# Nanobody variants against a DUF3168 domain-containing protein

The target is a DUF3168 domain-containing protein.

Target sequence: MNISEELQRYLYAKLRTVPEVLTLAGGRVYDRVPDNATFPYVSFGPSDIVDDGAECIEAETHTIQLDVWSRAVGKGECKNITDGVKKALIRDTPALSDNAIVEMTVPYCQVVTDPDGLTSHGIIQVEIKVEIA

Starting nanobody sequence: QVQLVESGGGLVQPGGSLRLSCAASGFTFDYFAMNWVRQPPGKGLEWVSGISNDGDMTTYADSVEGRFTIIRDNDKKMVYLQMTSLKTEDTAVYYCARYKDYSGDQPRWHEGQGTQVTVSS

Co-folded model of the target and the binder:
């Protein structure tokens, strides 16, 4: 299992333990959103990997977007889930199987309303630096 | 119609243990995550613990983690809260709850009548 897949599996399991995700979204976390998905839910959005190594250090920076989707009236439900996810991730230190040194941050987090006026969208960009010593 | 009936509350000394039970009816129980919420004296509801529909994932408020365990039995349509190392701060009415919807800035719950837990010397 490569580091990218390991990180996504880690985030999947972690997100389902976030109180707001479990209680408000029923633990619905998707890689591929099913047709007619029940709102609210969390999905994995775009991801990217940048080589960030130095002479004697193998390192990568992963950027993974998480998306929170809600159709409750107003932004309150979406903000609550989004803030819960952010809080859980900034307090966390993931452990990987290959003695990787992992630093996880959330440099971007915002809730917006989609153009349809009905859907609130929480955007969480997670940055994960993986350093193999 | 959603019905949740809590039981098992009582008076216990600090450091003691207690197990709360919740009988659920009127909905497809294994489709829904279930929760415990509590209302301390003179305060609003505070979320305590949640468990996924299949029981595979649990989560706890920071104040109870390591001391409380949420369990469900989907065959019997039951939810339990095993409480250990109880503190006076745990004194509250405990409600079994299913998330209903979000209104204003707060979640709303389907909940029962509650069961009183009093932790006192």
């Amino acid at each position: 299992m490569n580091i990218s897949e390991e990180l996504q599996r880690y985030l999947y399991a972690k997100l389902r333990t976030v109180p707001e995700v479990l209680t408000l979204a029923g633990g619905r976390v998707y890689d591929r959103v099913p047709d007619n998905a029940t709102f609210p839910y969390v999905s994995f959005g775009p991801s990217d990997i940048v080589d960030d190594g130095a002479e004697c250090i193998e390192a990568e920076t992963h950027t993974i977007q998480l998306d929170v989707w809600s159709r409750a009236v107003g932004k309150g439900e979406c903000k609550n889930i989004t803030d819960g996810v952010k809080k859980a991730l900034i307090r966390d230190t993931p452990a990987l199987s290959d003695n990787a040194i992992v630093e996880m941050t959330v440099p971007y987090c915002q809730v917006v309303t989609d153009p349809d006026g009905l859907t609130s969208h929480g955007i969480i960009q997670v940055e994960i630096k993986v350093e193999i010593a | 119609q959603v019905q949740l009936v809590e039981s098992g509350g009582g008076l216990v000394q600090p450091g003691g243990s207690l197990r709360l039970s919740c009988a659920a009816s009127g909905f497809t129980f294994d489709y829904f995550a279930m929760n415990w919420v509590r209302q301390p004296p003179g305060k609003g509801l505070e979320w305590v613990s949640g468990i996924s529909n299949d029981g595979d994932m649990t989560t706890y408020a920071d104040s109870v983690e390591g001391r409380f365990t949420i369990i469900r039995d989907n065959d019997k349509k039951m939810v339990y809260l095993q409480m250990t190392s109880l503190k006076t701060e745990d004194t509250a009415v405990y409600y079994c709850a299913r998330y209903k919807d979000y209104s204003g800035d707060q979640p709303r719950w389907h909940e029962g009548q509650g069961t009183q837990v009093t932790v006192s010397s």

All structures and binding outcomes here are predictions about the interface, and none has been checked by experiment.

Step 1. Problem: The binder's Asn53 makes no lasting contact with the target. What happens when N53I replaces its polar amide with a branched hydrocarbon? Solution: Computed binding stays about level, so the starting design remains the parent sequence. Ile53 only grazes the target's Gly26. Elsewhere, binder Asp56 gains a salt bridge to target Arg16, while binder Thr59 slips off target Pro19, changes that may cancel out.

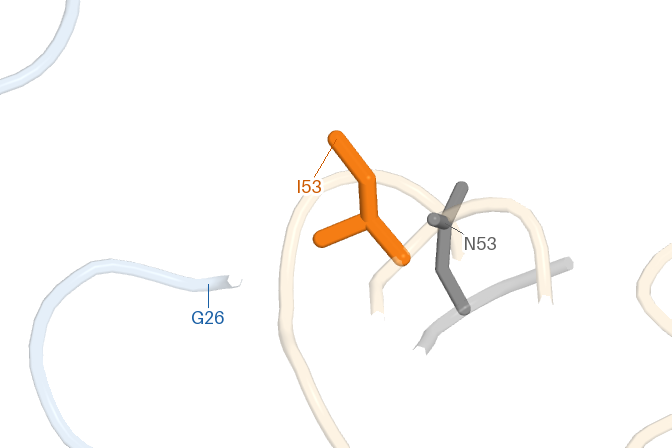
N53I beside target Gly26, with the old side chain in gray, the new one in orange and the target in blue. The close-ups each come from a single predicted structure, whose polar contacts are dashed; the text follows the consensus of the predictions, so the two can differ.

Step 2. Problem: The binder's Tyr102 lies against the target's Leu24, Gly76, Glu77 and Asn80, and hydrogen-bonds to Asn80. How does Y102L, hydrophobic but ringless, fare? Solution: Computed binding goes down sharply, and the swap is dropped. The variant has no reliable predicted placement on the target. Leucine probably cannot replace a residue that offers both a broad, flat face and a hydroxyl group.

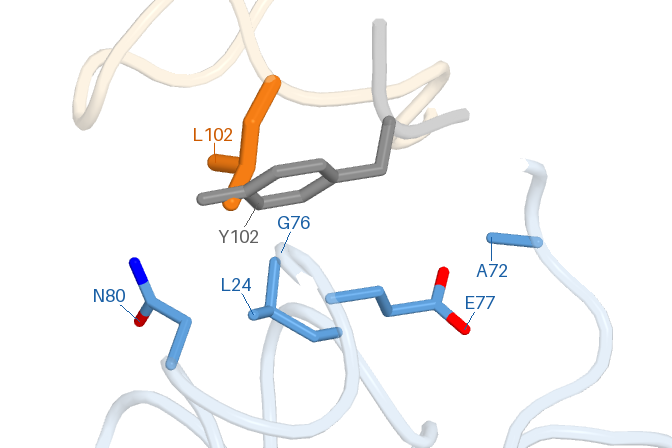
Y102L among target residues Leu24, Ala72, Gly76, Glu77 and Asn80.

Step 3. Problem: The binder's small Ala33 just brushes the target's Leu22. What does a large aromatic side chain do here, in A33Y? Solution: It sends computed binding far down, and alanine stays. The modelled complex is too uncertain to show new contacts. A likely reading is that tyrosine has no room, since a light contact need not mean there is space to fill.

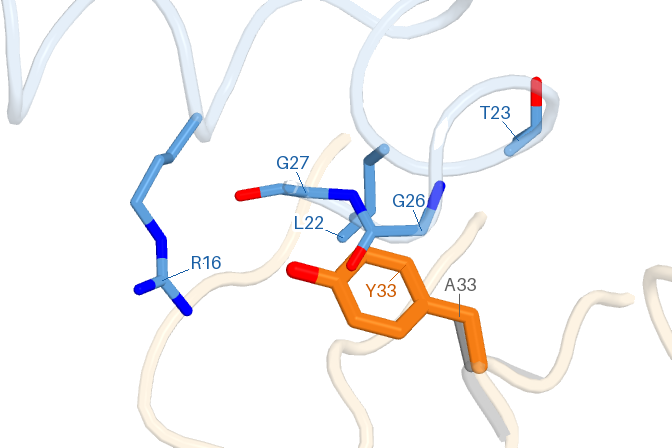
A33Y laid onto the parent sequence's pose, near target Arg16, Leu22, Thr23, Gly26 and Gly27.

Step 4. Problem: Asp54 of the binder has no consistent partner on the target. What follows when D54K reverses its charge? Solution: Computed binding falls steeply, so the parent sequence keeps aspartate. No dependable arrangement of the two proteins emerges. The target's Arg16 is nearby, however, and a positive lysine may be repelled where a negative aspartate is attracted.

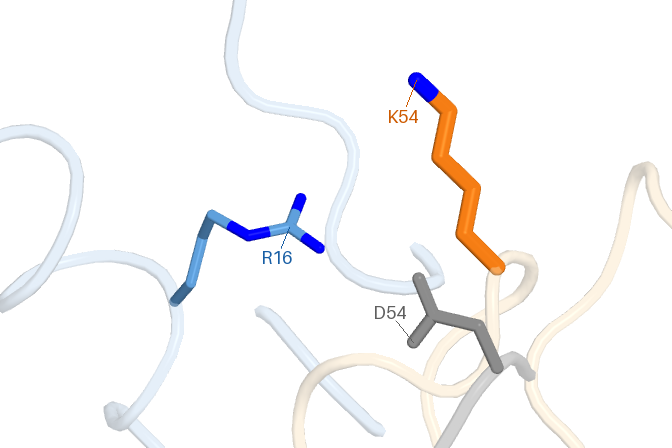
D54K shown with the target's Arg16.

Step 5. Problem: The binder's Met57 rests its long, flexible side chain on the target's Arg16. What is the effect of trimming it to a methyl group with M57A? Solution: Computed binding goes up, and M57A enters the parent sequence. Ala57 still touches that arginine, which now also forms a salt bridge with binder Asp54. The shorter side chain plausibly gives the opposite charges room to meet.

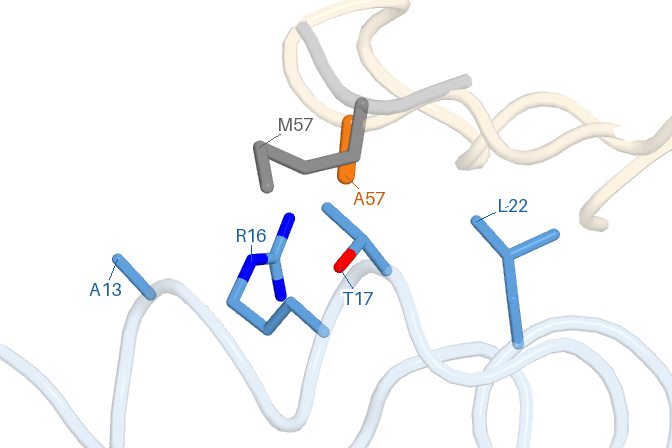
M57A with target Ala13, Arg16, Thr17 and Leu22.

Step 6. Problem: Tyr31 of the binder is not in steady contact with the target. Which way, if any, does Y31E move things by exchanging a ring for an acid? Solution: Computed binding moves up, and the swap is carried forward alongside M57A. Glu31 finds no steady partner either, so the contacts do not explain the gain.

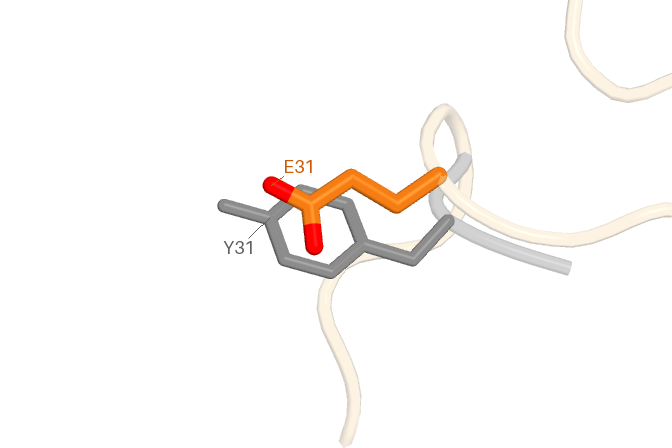
Y31E on the binder, with no target residue close enough to draw.

Step 7. Problem: The binder's Tyr99 presses against the target's Thr23 and Leu24 and hydrogen-bonds to its Glu77. What does Y99L make of this spot? Solution: Computed binding goes down a long way, and Tyr99 is retained. The prediction cannot place the variant with any certainty. Leucine could in principle suit the target's Leu24, but its side chain cannot donate a hydrogen bond to the glutamate, which may be part of the cost.

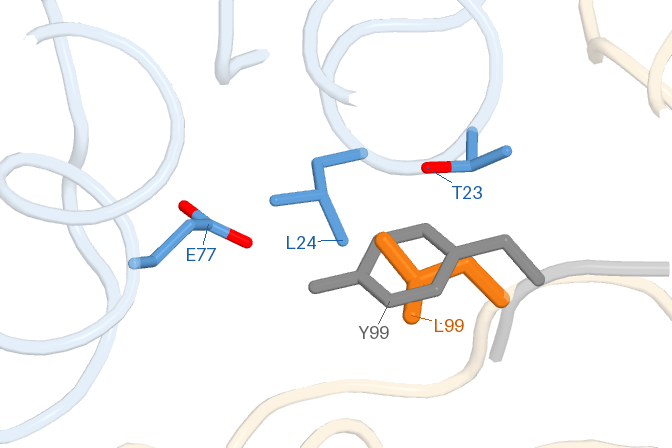
Y99L next to target Thr23, Leu24 and Glu77.

Step 8. Problem: In the current parent sequence, Tyr102 covers target Leu24, Gly76 and Glu77 and hydrogen-bonds to target Asn80. How does the smaller, more polar ring of Y102H compare? Solution: Computed binding drops heavily, and the swap is set aside. Yet His102 touches all those target residues and keeps the hydrogen bond, while binder Thr59 loses touch with target Pro19. These contacts hardly account for so large a fall. Perhaps tyrosine's bigger ring buries this surface more fully.

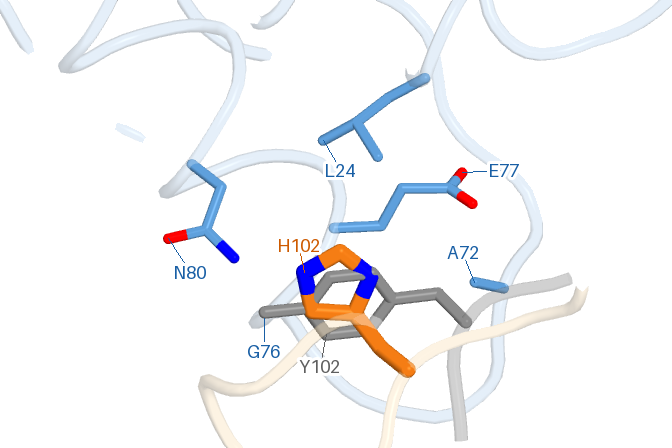
Y102H with target Leu24, Ala72, Gly76, Glu77 and Asn80.

Step 9. Problem: Binder Tyr102 still spans target Leu24, Gly76 and Glu77, with its hydrogen bond to Asn80. What does Y102L do now that the parent sequence carries M57A and Y31E? Solution: Once again computed binding goes far down, with no trustworthy model of the complex, and tyrosine stays. The gains elsewhere apparently do not relieve the need for a large ring here.

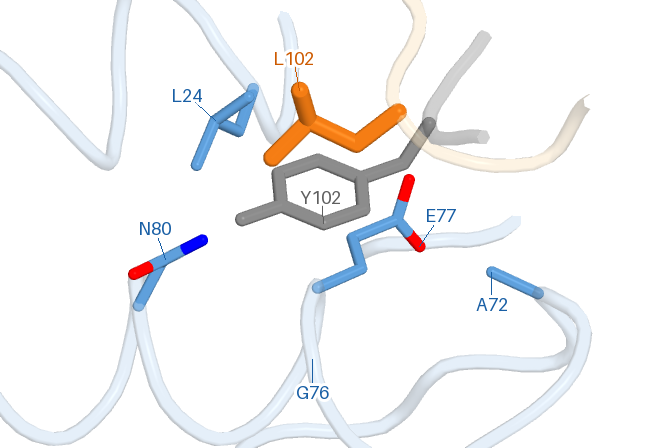
Y102L in the updated parent sequence, with target Leu24, Ala72, Gly76, Glu77 and Asn80.

Step 10. Problem: Binder Tyr99 contacts target Thr23 and Leu24 and hydrogen-bonds to the target's acidic Glu77. What happens when Y99R brings in a positive charge? Solution: The result is a steep drop in computed binding, leaving the parent sequence unchanged. Arginine can pair with glutamate, but no credible complex appears to support such a bridge. Its flexible, charged side chain is probably a poor substitute for a rigid ring against the target's Leu24.

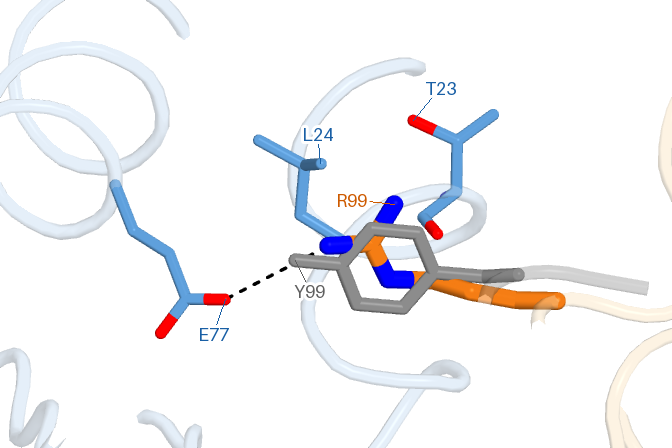
Y99R beside the target's Thr23, Leu24 and Glu77.

Step 11. Problem: The binder's Thr59 sits against target Thr17, Pro19 and Leu22, and hydrogen-bonds to the backbone of Thr17. How does this patch respond to the broad indole ring of T59W? Solution: Computed binding goes down sharply, so threonine remains. Where the variant would sit is unclear. Tryptophan may simply be too bulky to fit between the two proteins.

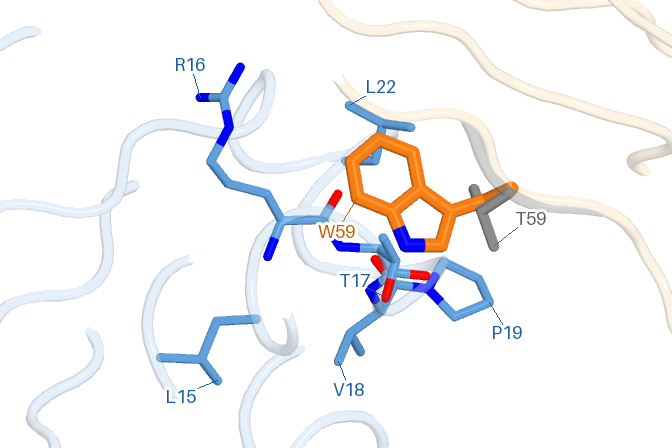
T59W laid onto the parent sequence's pose, with target Leu15, Arg16, Thr17, Val18, Pro19 and Leu22.

Step 12. Problem: Ser52 of the binder only skims the target's Arg16 and Leu22. What comes of giving it a phenyl ring with S52F? Solution: Computed binding goes down, and the swap is not kept. Phe52 settles against target Arg16, Leu22 and Gly27. Binder Glu31 gains hydrogen bonds to target Arg28 and Thr38, and binder Ala33 closes on target Leu22. However, binder Trp47 leaves target Pro19 and Thr23, and binder Thr59 loses its hydrogen bond to target Thr17. The ring seems to shift the binder, at a cost the new contacts do not repay.

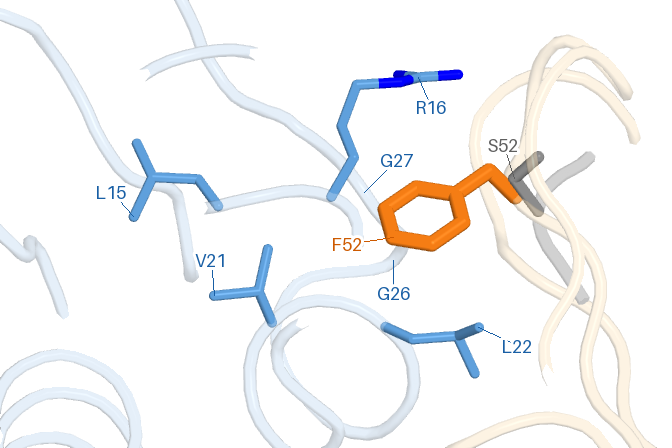
S52F among target Leu15, Arg16, Val21, Leu22, Gly26 and Gly27.

Step 13. Problem: Binder Ser52 remains in faint contact with target Arg16 and Leu22. What about S52D, which adds a negative charge and little bulk? Solution: Computed binding plunges, and serine holds its place. The prediction settles on no clear binding arrangement. Despite the nearby arginine, aspartate may end up partly buried beside the target's Leu22, where stripping water from a charge would be costly.

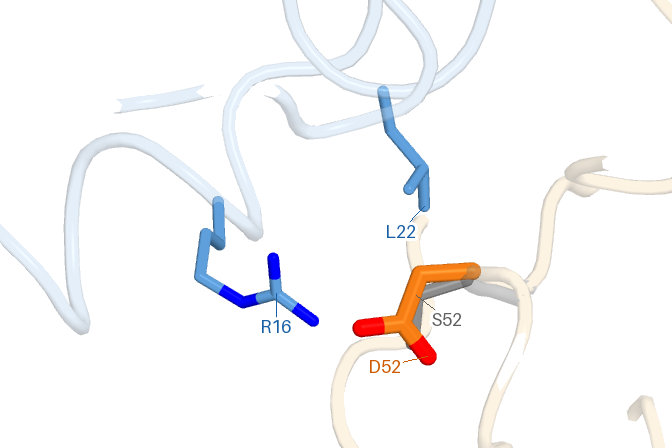
S52D laid onto the parent sequence's pose, near target Arg16 and Leu22.

Step 14. Problem: The binder's Ile51 makes only glancing contact with target Leu22. What does turning it from hydrophobic to acidic with I51E do? Solution: Computed binding is essentially unchanged, and the parent sequence keeps isoleucine. Glu51 brushes the same leucine just as lightly, though binder Thr59 comes away from target Pro19. This side chain probably contributes little to the interface.

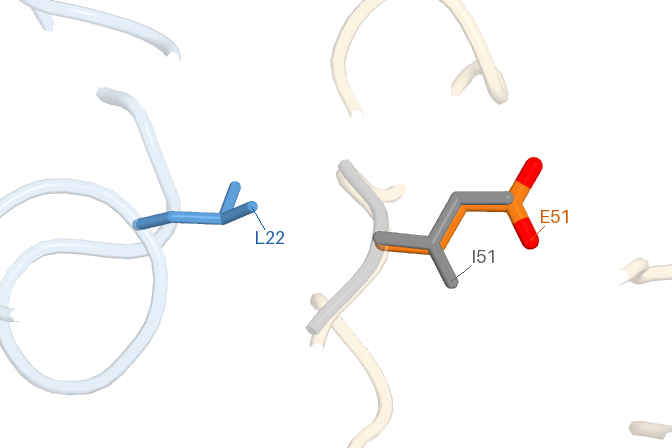
I51E shown with the target's Leu22.

Step 15. Problem: Binder Tyr99 reaches from target Thr23 and Leu24 to a hydrogen bond with target Glu77. How does the compact, branched side chain of Y99V perform? Solution: Computed binding ends up far lower, with no convincing placement of the binder, and the swap is discarded. Valine, leucine and arginine all fare badly here, which suggests that the site favors tyrosine's combination of ring and hydroxyl.

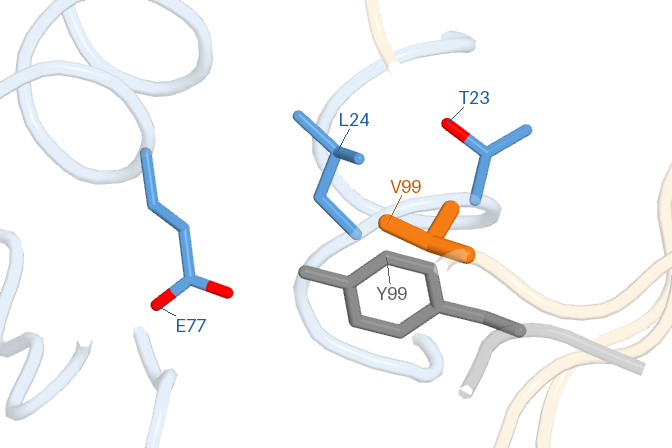
Y99V with target Thr23, Leu24 and Glu77.

Step 16. Problem: Binder Thr59 touches target Thr17, Pro19 and Leu22 and hydrogen-bonds to the Thr17 backbone. What happens with T59L, which is somewhat larger and nonpolar? Solution: Computed binding goes up, and T59L joins the parent sequence. Leu59 gives up the hydrogen bond but keeps the same neighbors. Binder Glu31 gains hydrogen bonds to target Arg28 and Thr38, binder Ala33 meets target Leu22, and binder Trp47 leaves target Pro19 and Thr23. Those shifts elsewhere also accompany S52F, so they alone cannot explain the rise. Leucine likely suits this largely nonpolar patch without tryptophan's bulk.

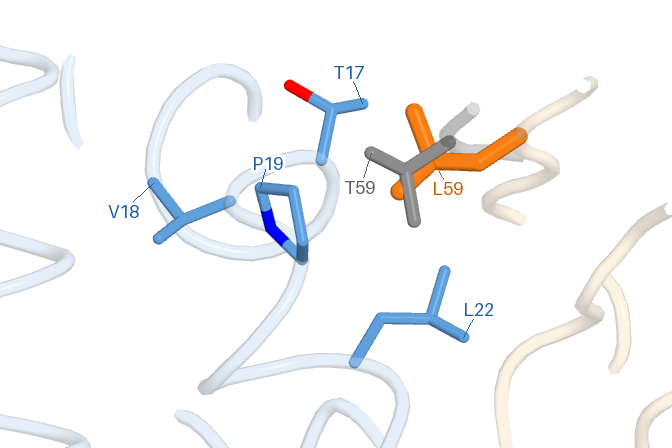
T59L beside target Thr17, Val18, Pro19 and Leu22.

Step 17. Problem: The binder's Ala57 lies against target Arg16. What does a longer, polar side chain bring, in A57Q? Solution: It brings computed binding down, so alanine is kept. Gln57 still contacts the arginine and binder Ser52 now leans on target Leu22, but binder Leu59 loses target Thr17 and binder Trp109 loses target Leu24. With both methionine and glutamine trailing alanine, a long side chain here seems to disturb the surrounding fit.

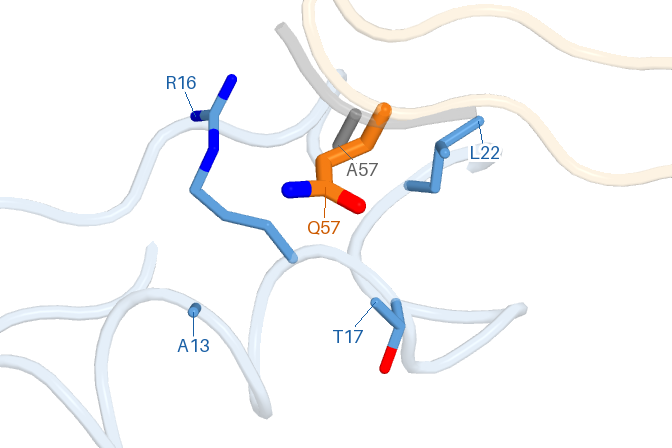
A57Q with target Ala13, Arg16, Thr17 and Leu22.

The best design in the series is the one from step 16. It carries Y31E, M57A and T59L, its interface is confidently modelled, and its computed binding is far above that of the start.

Final sequence: QVQLVESGGGLVQPGGSLRLSCAASGFTFDEFAMNWVRQPPGKGLEWVSGISNDGDATLYADSVEGRFTIIRDNDKKMVYLQMTSLKTEDTAVYYCARYKDYSGDQPRWHEGQGTQVTVSS

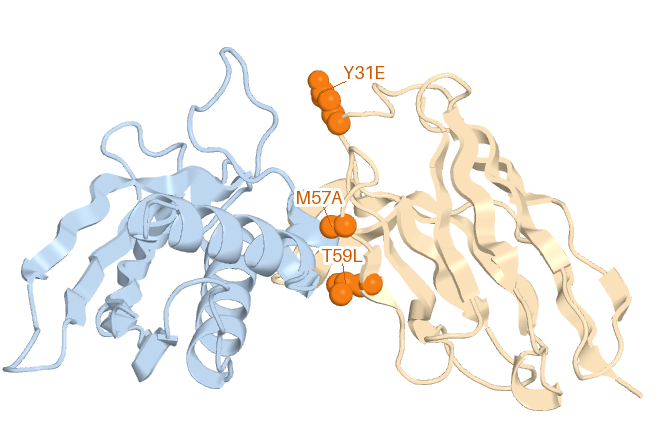
The whole final complex, with the target in pale blue, the binder in pale orange and the side chains that differ from the start as orange spheres.

So what does this target want from a binder? Above all, the predictions favor tyrosines at binder positions 99 and 102, set against the target's helices. In the final model, Tyr99 rests on target Leu24 and hydrogen-bonds to Glu77, while Tyr102 covers target Gly76, Glu77 and Asn80 and hydrogen-bonds to Asn80. The binder's Trp109 adds contact with target Thr23 and Leu24. At binder position 59, a medium-sized hydrophobic leucine does best on the target's Thr17, Pro19 and Leu22.

Around the target's Arg16, the predictions favor an acid with small neighbors: binder Asp54 makes the salt bridge, Ser52 adds a hydrogen bond and Ala57 sits alongside. Binder Ala33 fits against target Leu22 and Gly26, and binder Asn53 forms a backbone-to-backbone hydrogen bond with that glycine. Glutamate is preferred to tyrosine at binder position 31. In the final model it hydrogen-bonds to target Thr38 and, through its own backbone, to target Arg28, although its advantage appears before those bonds do.

The predictions argue against replacing either interface tyrosine, adding bulk at binder positions 33, 52 or 57, or going as large as tryptophan at 59. They also disfavor a positive charge at 54 and a negative one at 52, so the acid that meets the target's arginine is best kept at binder position 54.